# Mutants of a minibinder against a Mesorhizobium TonB C-terminal domain-containing protein

Target sequence: MRAVVVLGLIICAGTARASELEVLLSEKIGGCLVIPVDIATPFKVTFEVTLDKADKAQTVAVVAYEPLSESMAKAAPILAHGVKRCWPQGIKTNPVRFTFSMDE

Starting design: QPRKPFMFLADSEQGRRFQRRLRRLARRRGADSVPALLAALGASIEPDPDPPPGLDGEYQRLTITPADMAAVRAA

In silico complex, binder last:
Amino acid sequence: MRAVVVLGLIICAGTARASELEVLLSEKIGGCLVIPVDIATPFKVTFEVTLDKADKAQTVAVVAYEPLSESMAKAAPILAHGVKRCWPQGIKTNPVRFTFSMDE
Amino acid sequence: QPRKPFMFLADSEQGRRFQRRLRRLARRRGADSVPALLAALGASIEPDPDPPPGLDGEYQRLTITPADMAAVRAA
């Protein structure tokens, strides 16, 4: 029983590390990103970001978005531009795929 | 709840529709004007200092809580 709990904690720690990057990106980018007034919550957009040699965002591609609506189709490229402008320092993963969501 | 930045294009149909909703909410809340409503909400509207590529000077930045934004959308 107790050995199983220890293994569970190790697995959770690994999962928390992956969640930590997505949380960090969502917080940093969410504080900077400007949201068009004509899209409703909740929404999600998945981006794939490539970095240059200086770890700055070089390309930001829209991989997917929800809901599949005309307003989200128009907003997603605007949000991608904002992700590039808002890209934080210190991210080493290349490429980075993450989902930005807003649930309000 | 932290305030977040939103944007609209003032000289567009969507932007005019959004501004009508702001006026409607101001009336519902008994505010004398949209600026008075925004002040009461701790919100602000200013020209977007960093607009997306393309049209300049038409984008407005709204800083408001998501809850208050939902109230505007419902008005």
């Amino acid at each position: 029983m107790r050995a199983v709990v220890v293994l569970g904690l190790i697995i959770c720690a690994g999962t928390a590390r992956a969640s930590e990057l997505e949380v960090l990106l969502s917080e940093k980018i969410g504080g900077c990103l400007v949201i068009p007034v004509d899209i409703a919550t909740p929404f999600k957009v998945t981006f794939e970001v490539t970095l240059d040699k200086a770890d700055k965002a070089q390309t930001v591609a829209v991989v997917a978005y929800e809901p599949l609506s005309e307003s989200m189709a128009k907003a997603a490229p605007i949000l991608a531009h904002g992700v590039k402008r808002c890209w934080p320092q210190g991210i080493k993963t290349n490429p980075v795929r993450f989902t930005f969501s807003m649930d309000e | 709840q932290p305030r977040k930045p939103f944007m609209f294009l003032a000289d567009s149909e969507q932007g005019r529709r959004f501004q009508r909703r702001l006026r409607r909410l101001a009336r519902r809340r008994g505010a004398d004007s949209v600026p008075a409503l925004l002040a009461a909400l701790g919100a602000s509207i200013e020209p977007d200092p960093d607009p997306p590529p393309g049209l300049d000077g038409e984008y407005q930045r709204l800083t408001i809580t998501p809850a208050d934004m939902a109230a505007v959308r419902a008005a």

All structures and effects described here were predicted by computation and assessed at the binding interface, not measured.

## K4M

K4, in the binder's first strand, packed against the target's M102. Predicted binding after K4M was on par with that of the starting design, which remained the working design. Methionine kept the contact, suggesting that either long side chain could supply it, and the binder's Q14 gained a hydrogen bond to the target's D38.

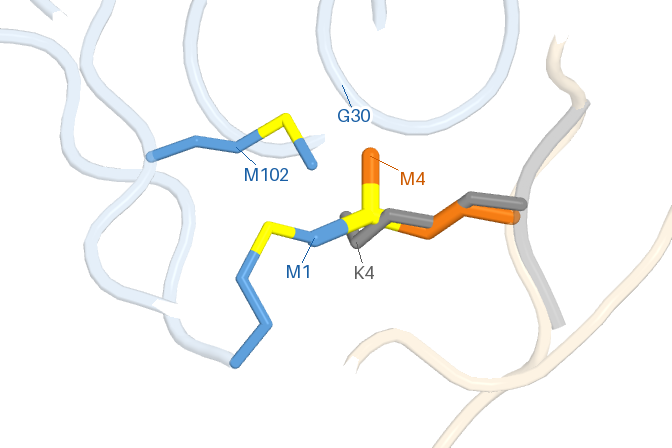
K4M near the target's M1, G30 and M102, with the old side chain in gray, the new one in orange and target residues in blue. Dashes in these pictures mark polar contacts in a single prediction; only those that persist from model to model count as bonds in the text.

## D48N

The binder's loop residue D48 only grazed the target's V34. The modelled interface of D48N was about as good as the working design's. Asparagine made no lasting target contact, so the charge and the glancing touch both seemed dispensable.

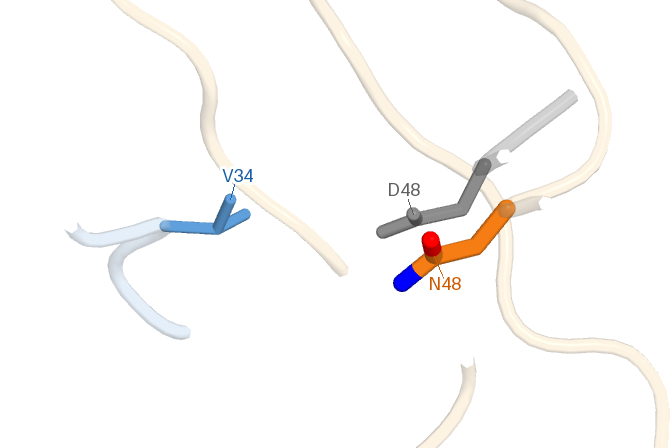
D48N beside the target's V34.

## M7L

M7, in the binder's first strand, packed against the target's V34 and I78 and formed backbone hydrogen bonds with I35 and V37. M7L was expected to weaken binding. Leucine preserved the backbone pairing and the V34 contact but lost I78, probably because it is shorter than methionine.

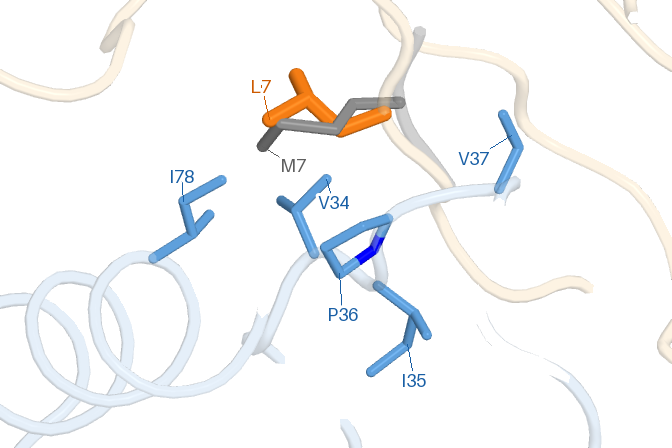
M7L with the target's V34, I35, P36, V37 and I78.

## P5K

P5, on the same strand, lay against the target's V34 and shared a backbone hydrogen bond with I35. P5K was predicted to bind far more strongly and became the working design. Lysine made the same contacts, which therefore did not explain the gain. Proline has a constrained backbone and no amide hydrogen, so replacing it may have let the strand pair more comfortably with the target.

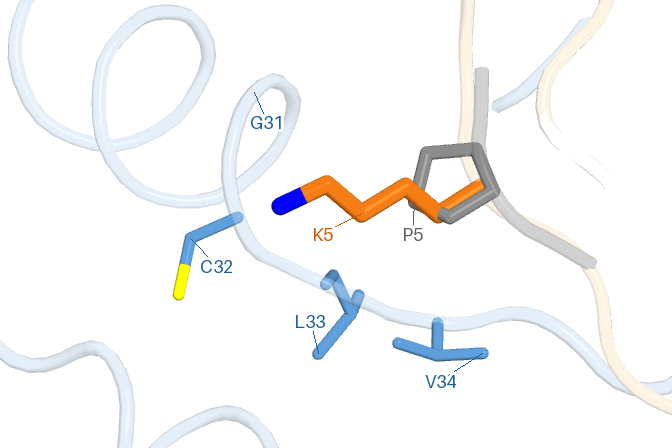
P5K with the target's G31, C32, L33 and V34.

## K4M+Y59W

The binder's K4 rested on the target's M102, while Y59, in the third strand, had no persistent target contact. Predicted binding improved with K4M+Y59W, and both mutations were carried into the working design. M4 retained M102, W59 stayed off the target, and the binder's K5 gained a hydrogen bond to the backbone of the target's G31. K4M had been neutral before P5K and Y59W was never tested alone, so neither could be credited individually.

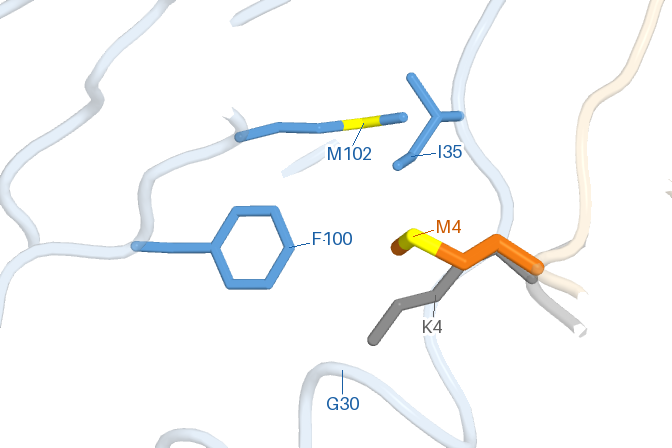
K4M with the target's G30, I35, F100 and M102.

## R61Y

R61, in the binder's third strand, brushed the target's V34. With R61Y in place, computed binding fell. Tyrosine packed against V34, but the binder lost K5's hydrogen bond to the target's G31 and D50's salt bridge with the target's R85. These polar links were apparently worth more than the added packing.

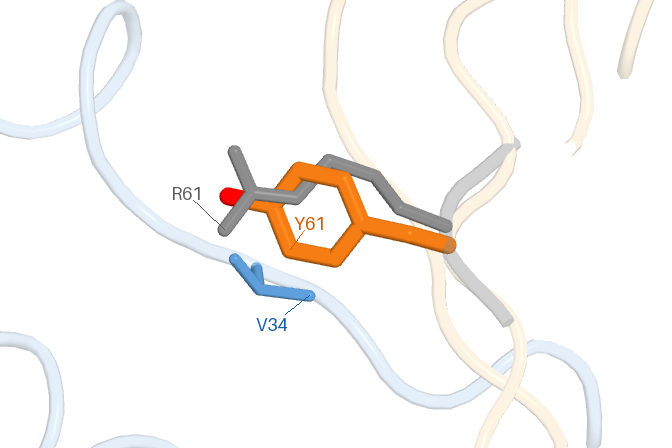
R61Y beside the target's V34.

## L9N+A40E

Neither L9, in the binder's first strand, nor A40, in its second helix, held a contact with the target. Predicted binding after L9N+A40E matched the working design's. Both polar replacements also stayed clear of the target, which probably explained the tolerance.

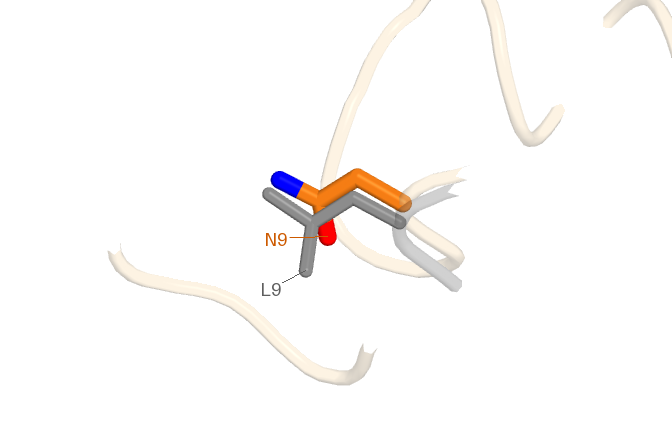
L9N, with no target residue close enough to draw.

## I45E

I45 sat in the binder's second strand without a regular target partner. The modelled interface of I45E was roughly equal to the working design's. Glutamate found no partner either, and new packing between the binder's P66 and the target's M1 brought no evident benefit.

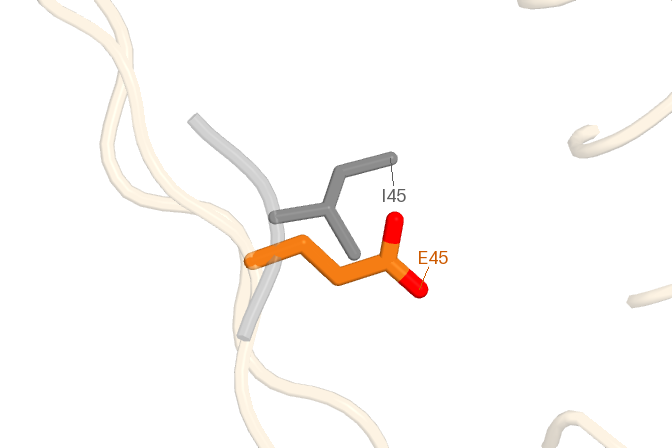
I45E, with no target residue within drawing range.

## L41I

L41, in the binder's second helix, did not engage the target. L41I was expected to leave binding unchanged. Isoleucine likewise remained off the interface, where altered branching presumably mattered little.

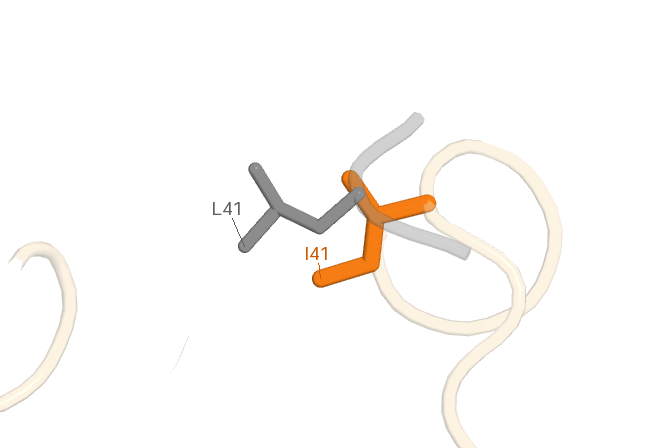
L41I, too far from the target for any of its residues to appear.

## L9N+L41I

This mutant combined mutations at the binder's L9 and L41, both lacking stable target contacts. L9N+L41I and the working design were predicted to be equivalent. The new side chains stayed away from the target, and although the binder's F6 picked up the target's V37, that addition seemed to count for little.

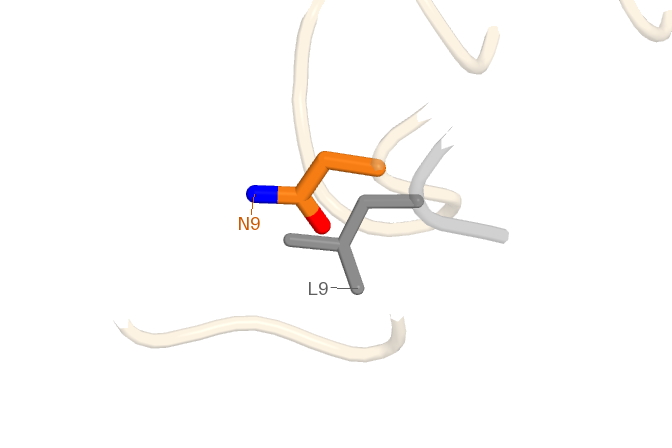
L9N, with no target residue near enough to show.

## A40E

A40, off the interface in the binder's second helix, was next mutated alone. Predicted binding was unchanged by A40E. The glutamate made no sustained target contact, consistent with its being tolerated alongside L9N.

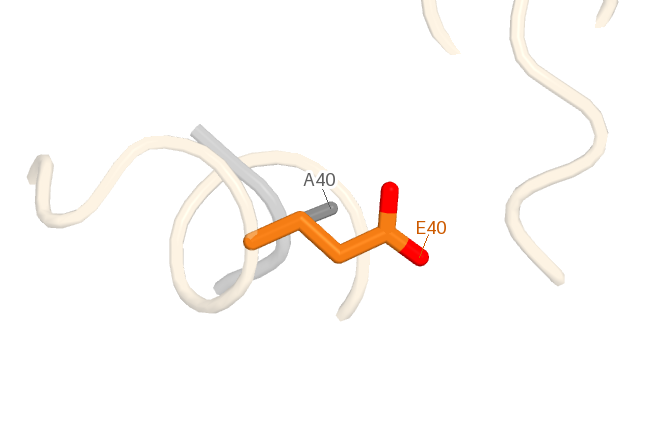
A40E, with no target residue in range.

## P66D

P66, in the binder's third helix, packed against the target's M102. With P66D in place, modelled binding declined. Aspartate only skimmed the target's M1, R2 and M102. A charged side chain may have been a poor substitute for the rigid, nonpolar ring, particularly near the target's acidic E104.

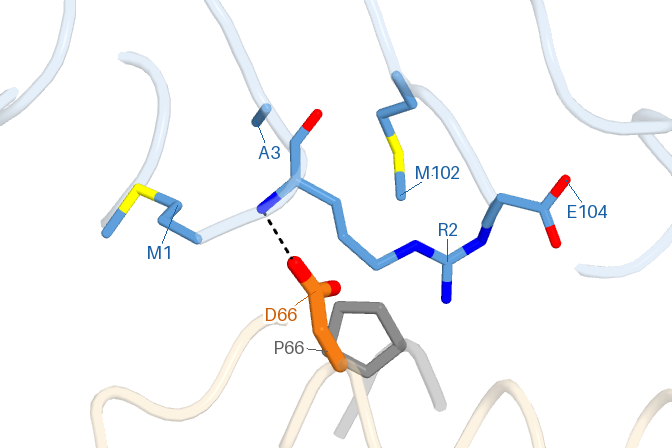
P66D with the target's M1, R2, A3, M102 and E104.

## A40E+M69L

The binder's A40 had no target partner, whereas M69, in the third helix, packed against the target's V37. Predicted binding after A40E+M69L was comparable to the working design's. E40 remained uninvolved and L69 scarcely reached V37. The binder's F6 gained packing on V37 and its R73 a hydrogen bond to that residue's backbone, while its Q14 lost packing on the target's D38. These shifts may have offset one another.

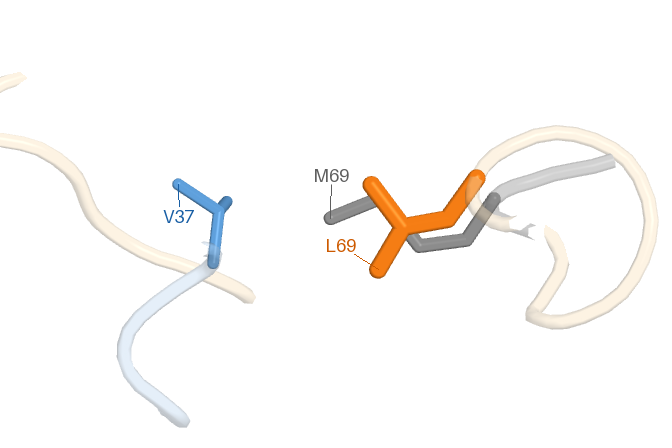
M69L beside the target's V37.

## M7I

In the working design, the binder's M7 packed against the target's V34, P36 and I78, besides pairing with the I35 and V37 backbone. The modelled interface of M7I was poorer. Isoleucine kept everything except I78, the same contact that leucine had lost, suggesting that hydrophobicity was insufficient without methionine's reach.

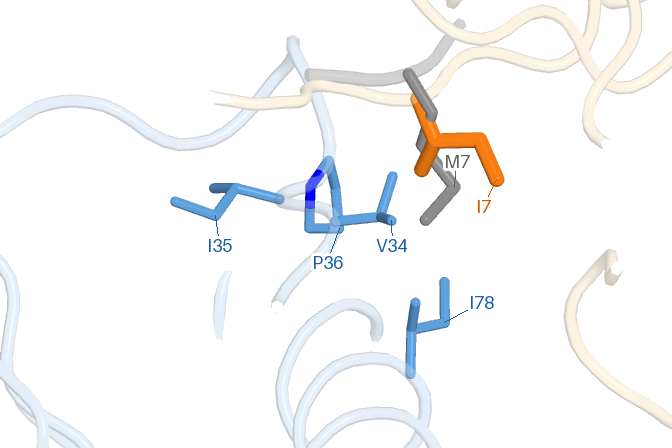
M7I with the target's V34, I35, P36 and I78.

## R73L

R73, in the binder's third helix, donated a hydrogen bond to the backbone of the target's I39. R73L was expected to bind about as well as the working design. Leucine gave up that bond and lightly touched the target's M1 and V37. New packing of the binder's F6 and P66 on the target's M1, and of its P52 on the target's I78, may have compensated, or the bond may have contributed little.

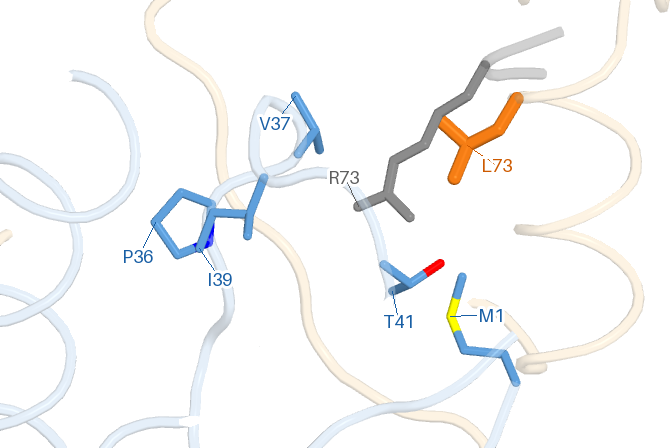
R73L with the target's M1, P36, V37, I39 and T41.

## M7L

M7L was revisited in the current working design, where the binder's methionine spanned the target's V34, P36 and I78. The mutant was predicted to be the weaker binder. Leucine retained V34 and the backbone hydrogen bonds but lost both P36 and I78, supporting the inference that this position needed a long, flexible side chain.

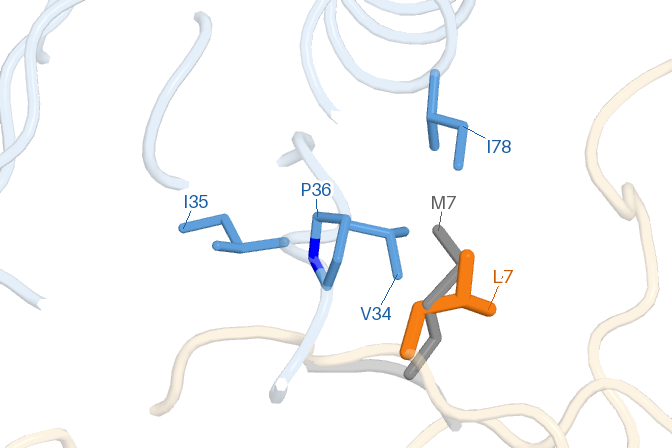
M7L with the target's V34, I35, P36 and I78.

## G54D+R61Y

The binder's loop residue G54 had no consistent target contact, and its R61 just reached the target's V34. Predicted binding was severely impaired by G54D+R61Y. D54 stayed off the target, Y61 packed on V34, and the binder again lost its K5 and D50 links to the target's G31 and R85. The drop exceeded that for R61Y alone, implying an added cost from G54D that the contacts did not explain. The loop may have depended on glycine's backbone freedom.

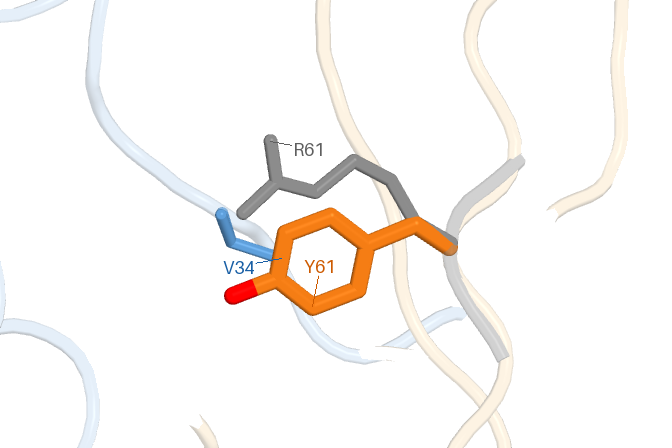
R61Y next to the target's V34.

## P66E

P66E replaced the binder's third-helix proline that rested on the target's M102. With it in place, computed binding fell. This was despite glutamate packing against the target's M1, R2 and M102 and hydrogen bonding to the R2 and A3 backbone, while the binder's M4 also reached A3. Because both acidic replacements fared worse, the loss of proline's rigidity or an unfavorable negative charge was a likelier cause than lost packing.

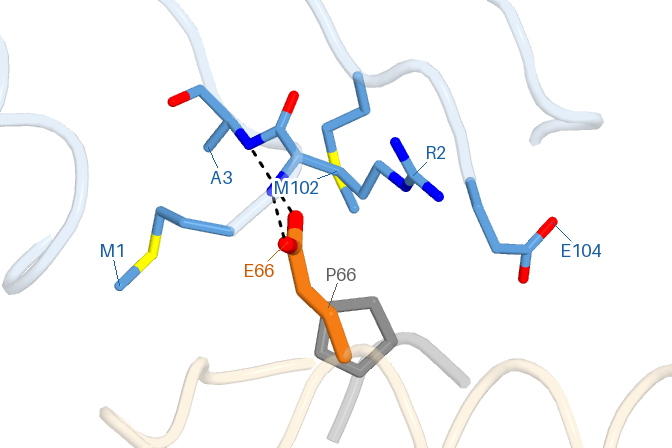
P66E with the target's M1, R2, A3, M102 and E104.

## The final design and the target's preferences

The best design was K4M+P5K+Y59W. It had a confidently modelled interface and was predicted to bind far better than the starting design.

Final sequence: QPRMKFMFLADSEQGRRFQRRLRRLARRRGADSVPALLAALGASIEPDPDPPPGLDGEWQRLTITPADMAAVRAA

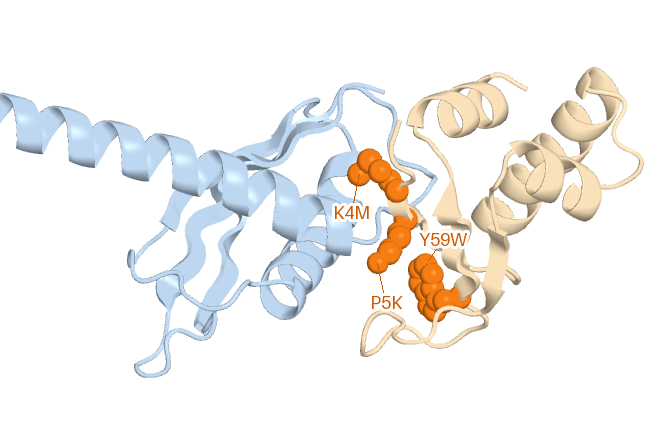
The final complex, with the target in pale blue, the binder in pale orange and side chains differing from the start as orange spheres.

The predictions favored a binder strand paired with the backbone of the target's I35 and V37. On that strand, they preferred lysine to proline at position 5, and methionine at position 7, where it reached the target's I78. Position 4 accepted lysine or methionine against the target's M102. The binder's aromatic F6 covered the target's I35 and M102, and its F8 and F18 covered V37, although these phenylalanines were never varied.

Around the strand, the predictions favored keeping the binder's P66 against the target's M102, and keeping R61, with which the binder's K5 and D50 held their polar links to the target's G31 and R85. Binder positions 9, 40, 41, 45, 48, 69 and 73 tolerated the mutations tried without benefit. The predictions argued against shorter, branched side chains at position 7, acidic ones at 66, tyrosine at 61 and, at least alongside that tyrosine, aspartate at 54.